A sheet of β-strands poses a chemical problem for a binder: greasy, polar and charged side chains lie close together, and covering a polar group costs it contact with water. Here a nanobody faces such a site on an SRPBCC family protein from Pseudoalteromonas. Every structure and binding outcome below is computed, not measured.

Target sequence: MAIDIVVTQSFACEPEIVLNTLSEHQHLDRFFNASFTVLPSHAHYTRRQVSMLGYRFIERVEQVDPFTLNYHIEGDGPVNHHRASINVTPSETGCLLVYSIHCQAKWWQPSWLLQAIIRHDLTQALHKLKELCDAC

Starting nanobody: QVQLQESGGGLVQPGGSLRLSCAASGFTISDYIMRWYRQAPGEEREFVAFIYPDGPIINYADSVKGRFTISRDNGKNTLYLQMNSLKPEDTAVYFCVAQEVFGRPSWGQGTQVTVSS

Modelled complex:
């Protein structure tokens, strides 16, 4: 069962502050309930190991233009075919972040519950990110 | 394969209006993030506006908000930028940009807008 989530968050700061904060991969535990370790990688993308609630998996992260970070899970993870795109662009009062997630629930996961959990956790993470970035 | 063709550029007086069009082929415009960028001579490309698929998520750069309107016509598979109250600082090449939500952007070739008396 496919799950597609889009969440927005306004910031009072410049887009570069938000994007740079999200690119501090080893410090994302400030916002997400997970641990992040940067792995050796190549010039075009970053690989990070994510540890959360009994899962350990690798995400590949790439900035595909000046305002957009894309990432996906390499191989096995807590859900199937997980990918995300974070877009941060200038707006009237600072910037607007749009966070898109696609994944598929595994056969033993109720998709409605998984969707609710992901949306809640993402919304909480973005609130924390806003508090940090707007205080600068 | 993604193809984008901008049109509607030209010379216009300050305070005037112009409507840019971006005809898309090889994909369905409503499934893509559609954007306008612009580039003035000697400057870096600058975000103007975007519209997301399947929702009312739209954003404008501060310099154009209230004057420019992004829209799309799914029946014609065409993206628009309505530019009102044009100023000399709006002079630039305007680019249509298409991106699958989780993909890479594809750029059009651009159309020139010149705002001059």
């Amino acid at each position: 069962m496919a799950i597609d989530i889009v969440v927005t968050q306004s910031f009072a700061c410049e887009p570069e502050i938000v994007l740079n904060t999200l690119s501090e991969h080893q410090h994302l535990d400030r916002f997400f309930n997970a641990s992040f370790t940067v792995l050796p990688s190549h010039a075009h993308y970053t690989r990070r190991q994510v540890s959360m609630l009994g899962y350990r998996f690798i995400e590949r992260v790439e900035q595909v233009d000046p305002f957009t970070l894309n990432y996906h899970i390499e191989g096995d993870g807590p859900v199937n075919h997980h990918r995300a795109s974070i877009n941060v662009t200038p707006s009237e009062t600072g910037c607007l972040l749009v966070y898109s997630i696609h994944c598929q629930a595994k056969w033993w996961q109720p998709s409605w519950l998984l969707q609710a959990i992901i949306r809640h956790d993402l919304t909480q993470a973005l609130h924390k990110l806003k508090e940090l970035c707007d205080a600068c | 394969q993604v193809q984008l063709q901008e049109s509607g550029g030209g010379l216009v007086q300050p305070g005037g209006s112009l409507r840019l069009s971006c005809a898309a082929s090889g994909f369905t415009i409503s499934d893509y993030i559609m954007r306008w960028y612009r580039q003035a001579p000697g400057e870096e490309r600058e975000f103007v506006a975007f519209i997301y698929p399947d929702g009312p998520i739209i954003n404008y750069a501060d310099s154009v908000k209230g004057r420019f309107t992004i829209s799309r016509d799914n029946g014609k598979n065409t993206l628009y930028l309505q530019m009102n109250s044009l100023k000399p600082e709006d002079t630039a090449v305007y680019f249509c940009v298409a991106q699958e939500v989780f993909g890479r952007p594809s750029w059009g070739q651009g159309t020139q807008v010149t705002v001059s008396s």

Numbering is sequential along each chain, rather than by an antibody scheme. Substitutions are always in the binder, and each candidate is compared with the parent sequence, the best design so far.

## Positions 57, 102 and 105

What follows from asparagine in place of Ile57, lysine in place of Phe102 and arginine in place of Pro105? Ile57 rests on the target's Thr8 and Val98, Phe102 lies among its Arg83 to Ser85 and Ser100 to His102, and Pro105 grazes its Val64 and Asp65.

Predicted affinity decreases sharply, and no reliable binding arrangement emerges. Lost hydrophobic contact is plausible, but no single substitution can be blamed.

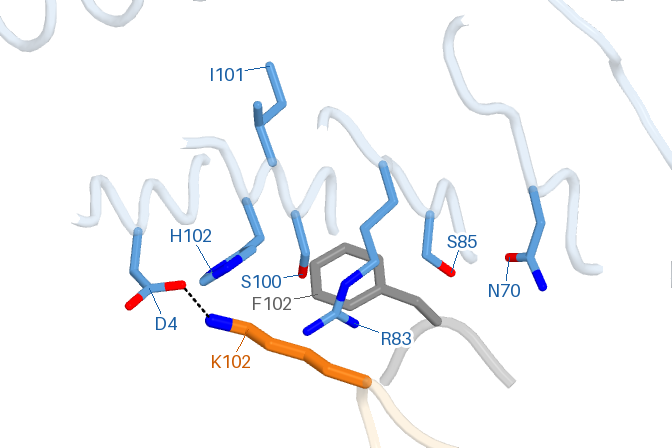
Lysine in place of Phe102 near target Arg83, Ser85 and His102, with the old side chain gray, the new orange and target residues blue. The close-ups each come from a single predicted structure, whose polar contacts are dashed; a bond that most other predictions lack is treated as absent in the text.

## Position 105

What about arginine in place of Pro105 alone, beside the target's Val64 and Asp65?

This is predicted to destabilize the complex greatly. Arg105 forms a salt bridge with target Asp65, but the binder's Arg35 loses its own. The arginines probably compete, and the loop may also miss proline's rigidity.

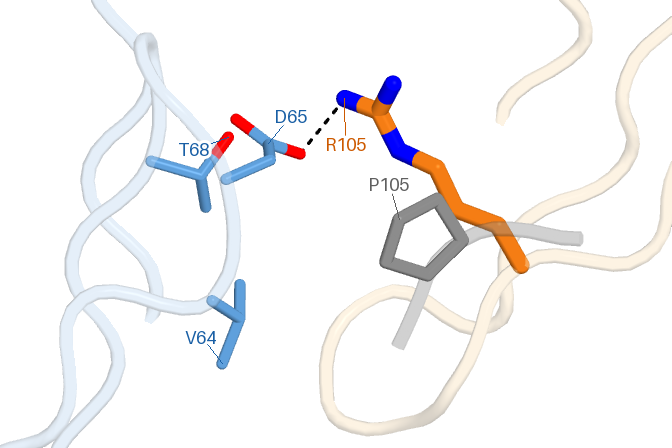
Arginine in place of Pro105, with target Val64, Asp65 and Thr68.

## Positions 52, 103 and 105

How does the binder fare with phenylalanine in place of Tyr52, tyrosine in place of Gly103 and tryptophan in place of Pro105? Tyr52 touches target Val98, Gly103's backbone hydrogen-bonds to target Asn70, and Pro105 skims target Val64 and Asp65.

Predicted affinity falls steeply, with no dependable placement. Large rings may crowd the CDR3 loop, though the substitutions' effects cannot be separated.

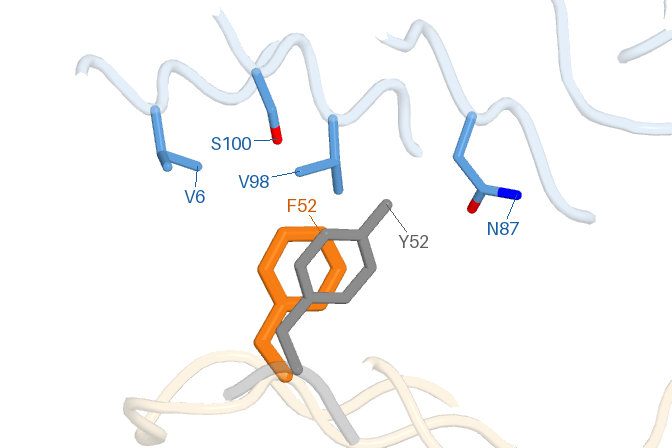
Phenylalanine in place of Tyr52, overlaid on the parent's pose near target Val6, Val98 and Ser100.

## Position 104

What does tyrosine in place of Arg104 do? The arginine forms a salt bridge with target Glu62 and leans on target Val64.

Predicted affinity is essentially unchanged, and the parent stays. Tyrosine touches both residues and hydrogen-bonds to Glu62, while binder Asn59 gains a hydrogen bond to target Ser91. A positive charge seems unnecessary here.

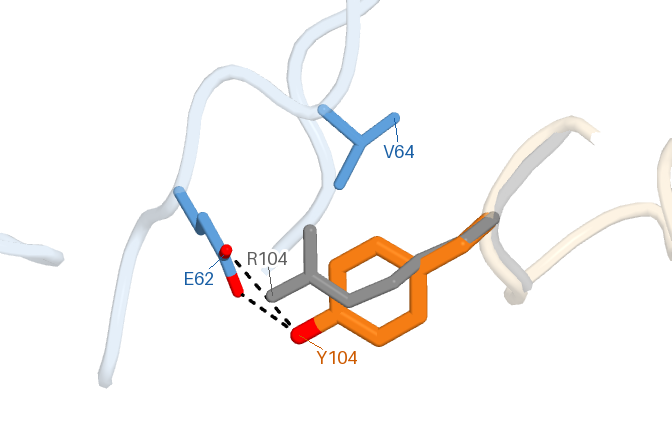
Tyrosine in place of Arg104, with target Glu62 and Val64.

## Position 58

What happens with serine in place of Ile58, which only brushes the target's Leu96?

Predicted affinity decreases. Serine makes the same faint contact, so the interface offers no explanation; isoleucine may support the binder's own strand.

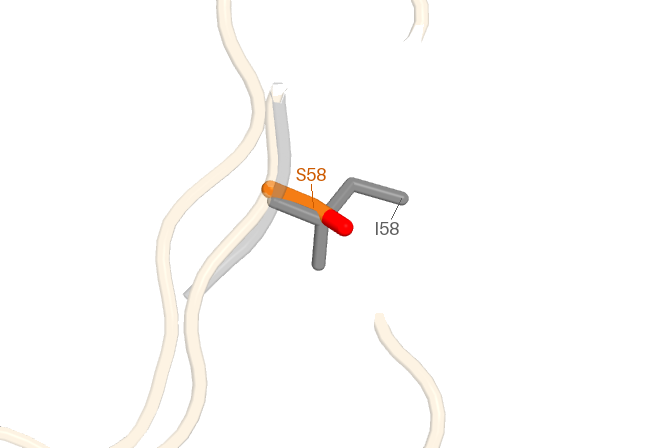
Serine in place of Ile58, with no target residue close enough to draw.

## Positions 29, 54 and 104

What comes of valine in place of Ile29, asparagine in place of Asp54 and tyrosine in place of Arg104? Only Arg104 steadily touches the target, at Glu62 and Val64.

The combination is predicted to stabilize the complex and becomes the parent sequence. Tyr104 again meets both residues, and the other two stay clear. Binder Phe50 shifts from target Thr89 to Asn87 and Val98, and binder Tyr52 reaches target Val6. Since Tyr104 alone made no difference, the others probably contribute indirectly, but their shares are unknown.

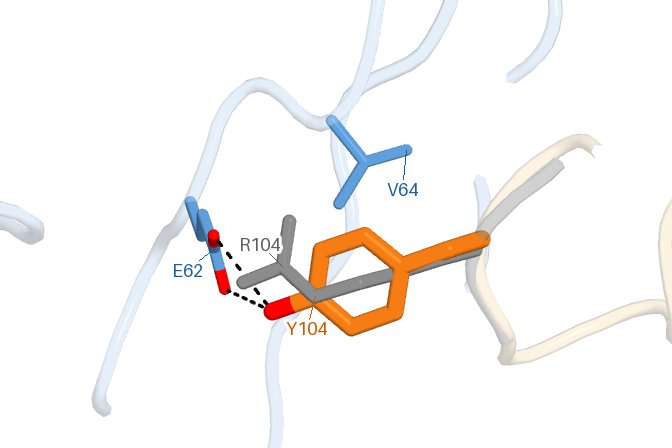
Tyrosine in place of Arg104, beside target Glu62 and Val64.

## Positions 33, 52 and 104

What results from phenylalanine in place of Ile33, serine in place of Tyr52 and isoleucine in place of Tyr104? Ile33 grazes target Asn87, Tyr52 covers target Val6 and Val98 and hydrogen-bonds to Ser100, and Tyr104 engages target Glu62 and Val64.

A large decrease in affinity is predicted. Phe33 reaches target Asn87 and Val98, but Ser52 loses steady contact, Ile104 scarcely meets Val64, and binder Val101 loses its backbone bond to target Ser85. Together the losses apparently outweigh the new ring.

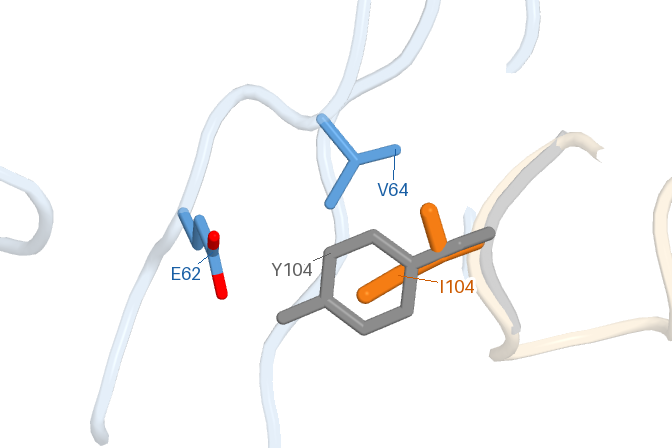
Isoleucine in place of Tyr104, with target Glu62 and Val64.

## Position 52

How does aspartate in place of Tyr52 suit the target's Val6, Val98 and Ser100, which the tyrosine contacts?

It is predicted to destabilize the complex severely. Like serine, aspartate makes no lasting contact, probably being too short and polar to cover the valines.

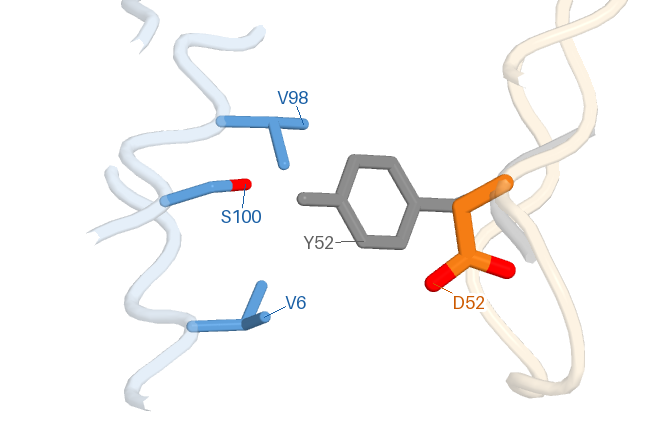
Aspartate in place of Tyr52, with target Val6, Val98 and Ser100.

## Position 101

What is the effect of asparagine in place of Val101, whose backbone hydrogen-bonds to target Ser85?

Predicted affinity goes down. Asparagine bonds to target Ser100 instead, and binder Phe50 leaves target Asn87. The new bond seems a poor exchange for the backbone anchor.

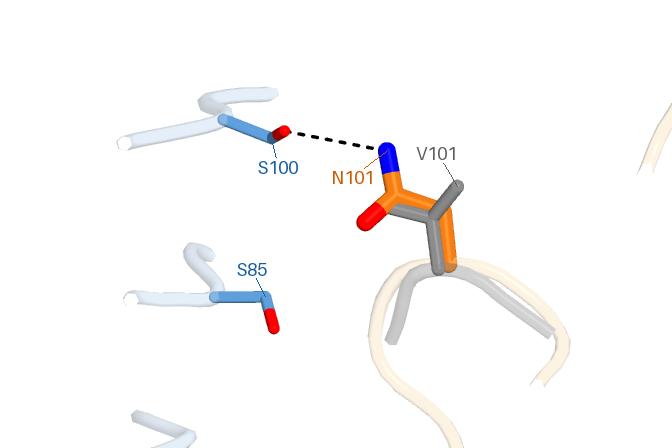
Asparagine in place of Val101, with target Ser85 and Ser100.

## Position 53

Does valine in place of Pro53 matter, when the proline has no steady target contact?

Predicted affinity increases, and this candidate becomes the parent sequence. Valine also stays off the target, so contacts do not explain the gain. Removing proline may let CDR2 settle more comfortably.

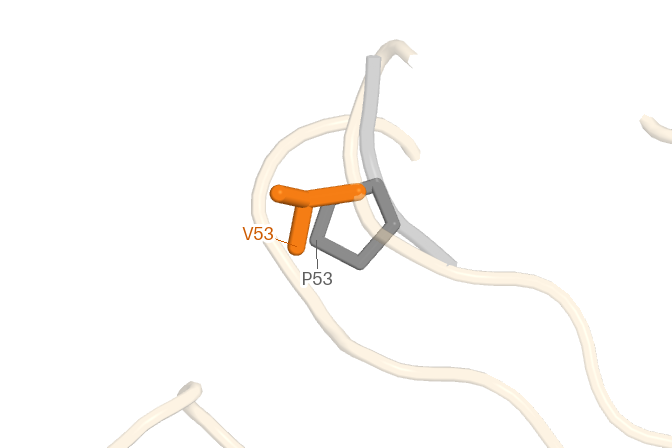
Valine in place of Pro53, with no target residue within drawing range.

## Position 57

What changes with glutamine in place of Ile57, which now lies against the target's Val6, Thr8 and Val98?

Predicted affinity drops sharply. Glutamine keeps Thr8 and Val98 but loses Val6, and binder Phe50 regains target Thr89. This largely nonpolar patch probably suits a branched hydrocarbon better than an amide.

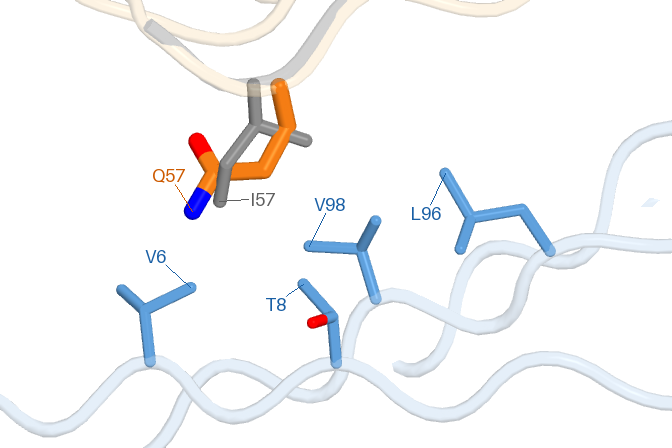
Glutamine in place of Ile57, with target Val6, Thr8 and Val98.

## Position 50

What about valine in place of Phe50, whose ring sits on the target's Asn87 and Val98?

The complex is predicted to be greatly destabilized. Valine merely skims target Thr89. Binder Tyr52 and Ile57 both lose target Val6, and Tyr52 loses its bond to target Ser100, suggesting that the ring also positions its neighbors.

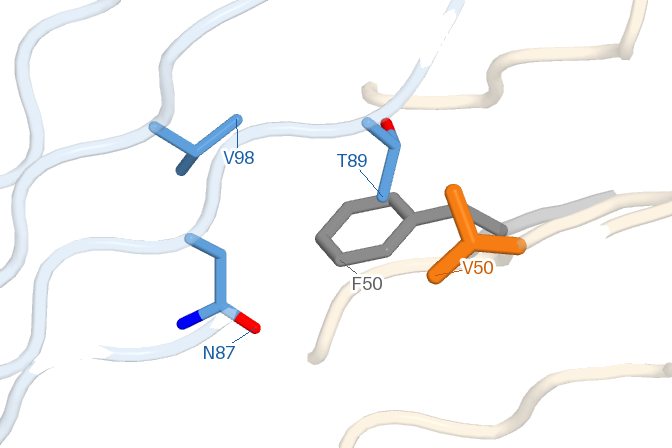
Valine in place of Phe50, with target Asn87, Thr89 and Val98.

## Position 35

How does tyrosine in place of Arg35, the salt-bridge partner of target Asp65, play out?

Predicted affinity decreases greatly. Tyrosine hydrogen-bonds to target Asn87, while binder Phe50 loses that residue and binder Pro105 loses target Val64. A neutral ring apparently cannot replace this charge pair.

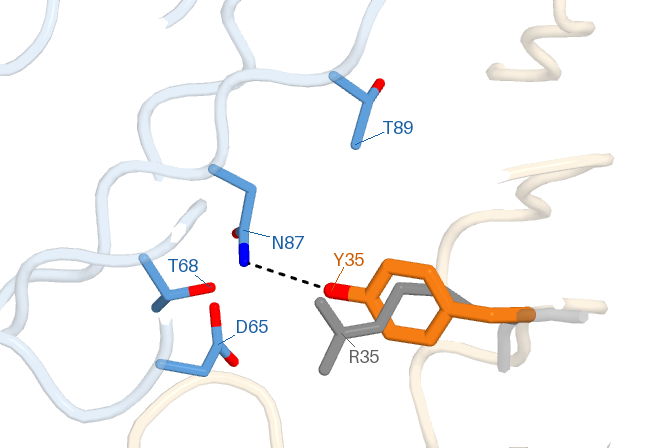
Tyrosine in place of Arg35, with target Asp65 and Asn87.

## Position 102

What follows from leucine in place of Phe102? The ring spans the target's Arg83 to Ser85 and Ser100 to His102, and its backbone bonds to target Asn70.

This is predicted to destabilize the complex strongly. Leucine keeps Asn70, Arg83 and Ala84 but loses the rest. Hydrophobicity alone seems insufficient without a broad, flat ring.

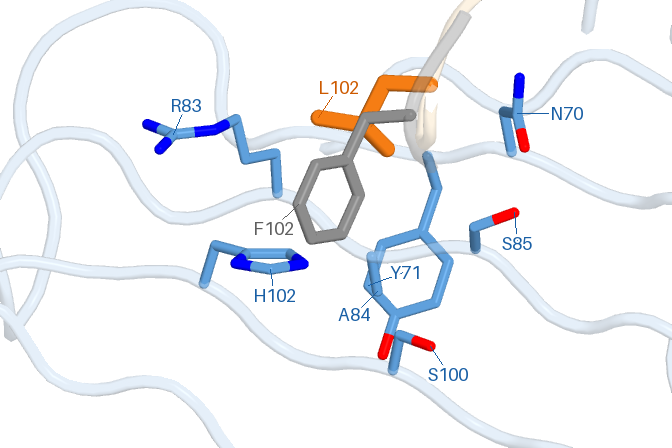
Leucine in place of Phe102, with target Arg83, Ala84, Ser100 and His102.

## Position 50 again

What does glutamine in place of Phe50 do against the target's Asn87 and Val98, where the ring rests?

Predicted affinity decreases, though less than with valine. Glutamine hydrogen-bonds to Asn87 but leaves Val98, and binder Tyr52 and Ile57 again lose target Val6. Its reach and hydrogen bond may partly compensate for the ring.

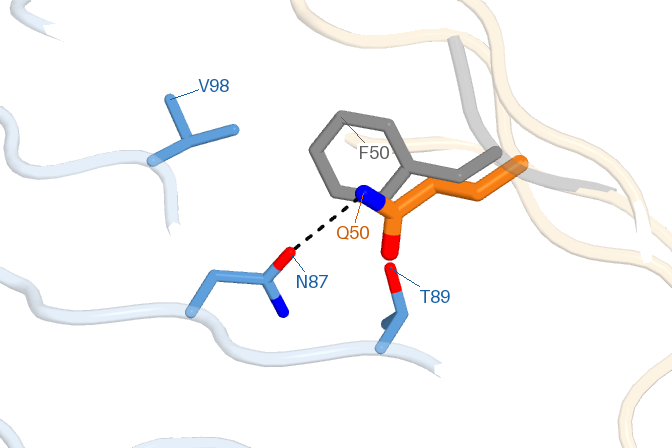
Glutamine in place of Phe50, with target Asn87, Thr89 and Val98.

## Position 102 again

How does tyrosine in place of Phe102 fare between the target strands carrying Arg83 and His102?

Predicted affinity holds about level, and the parent is kept. Tyrosine preserves the ring's contacts and adds hydrogen bonds to the backbone of target Ile101 and His102. These may only repay the cost of taking its hydroxyl out of water.

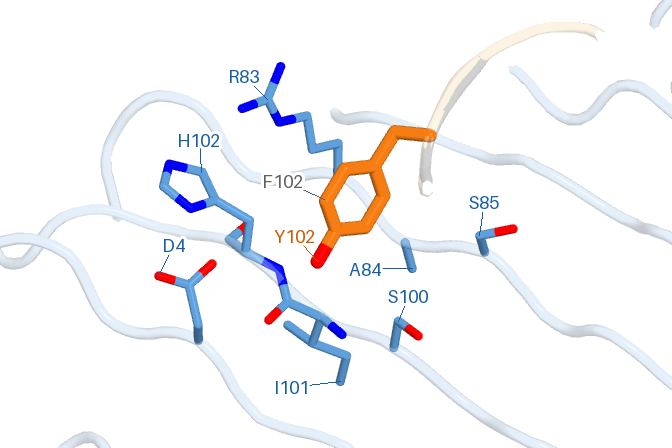
Tyrosine in place of Phe102, with target Arg83, Ile101 and His102.

## Positions 57, 59 and 99

What happens with tyrosine in place of each of Ile57, Asn59 and Gln99? Ile57 covers target Val6, Thr8 and Val98; Asn59 hydrogen-bonds to target Thr89 and Pro90 and touches Leu96; Gln99 lightly meets target residues including Asp65 and Asn70.

Predicted affinity falls steeply, and the model cannot place the binder with confidence. Crowding is plausible, but the cause is not isolated.

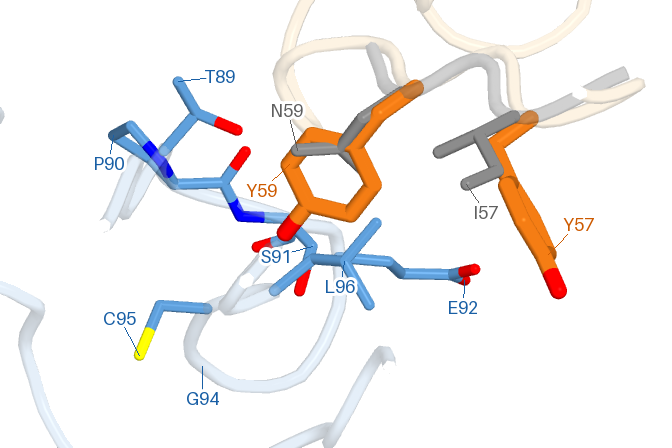
Tyrosine in place of Asn59 and Ile57, overlaid on the parent's pose near target Thr89, Pro90 and Leu96.

## What the target wants

The best design carries valine in place of Ile29 and Pro53, asparagine in place of Asp54 and tyrosine in place of Arg104. Its predicted affinity is far above the start's, and its interface is modelled with confidence.

Final nanobody: QVQLQESGGGLVQPGGSLRLSCAASGFTVSDYIMRWYRQAPGEEREFVAFIYVNGPIINYADSVKGRFTISRDNGKNTLYLQMNSLKPEDTAVYFCVAQEVFGYPSWGQGTQVTVSS

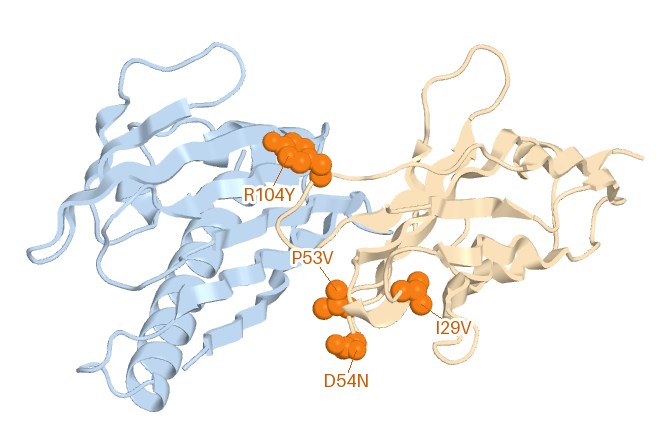
The final complex, with the target pale blue, the binder pale orange and side chains that differ from the start as orange spheres.

The predictions favor a hydrophobic CDR2 cluster of Phe50, Tyr52 and Ile57 over the target's Val6, Thr8, Asn87 and Val98. They favor phenylalanine or tyrosine at binder position 102, Arg35 paired with target Asp65, and arginine or tyrosine at binder position 104 facing target Glu62. Backbone bonds from binder residues 101 to 103 to target Ser85 and Asn70 persist in the best design, as do binder Asn59's bonds around target Thr89, though Asn59 was never varied alone.

They disfavor smaller or more polar side chains in the cluster, leucine at binder position 102, a rival arginine at 105, and trading established contacts for a new hydrogen bond. Binder positions with little or no target contact also deserve attention, with the predictions preferring valine at 53 and isoleucine at 58.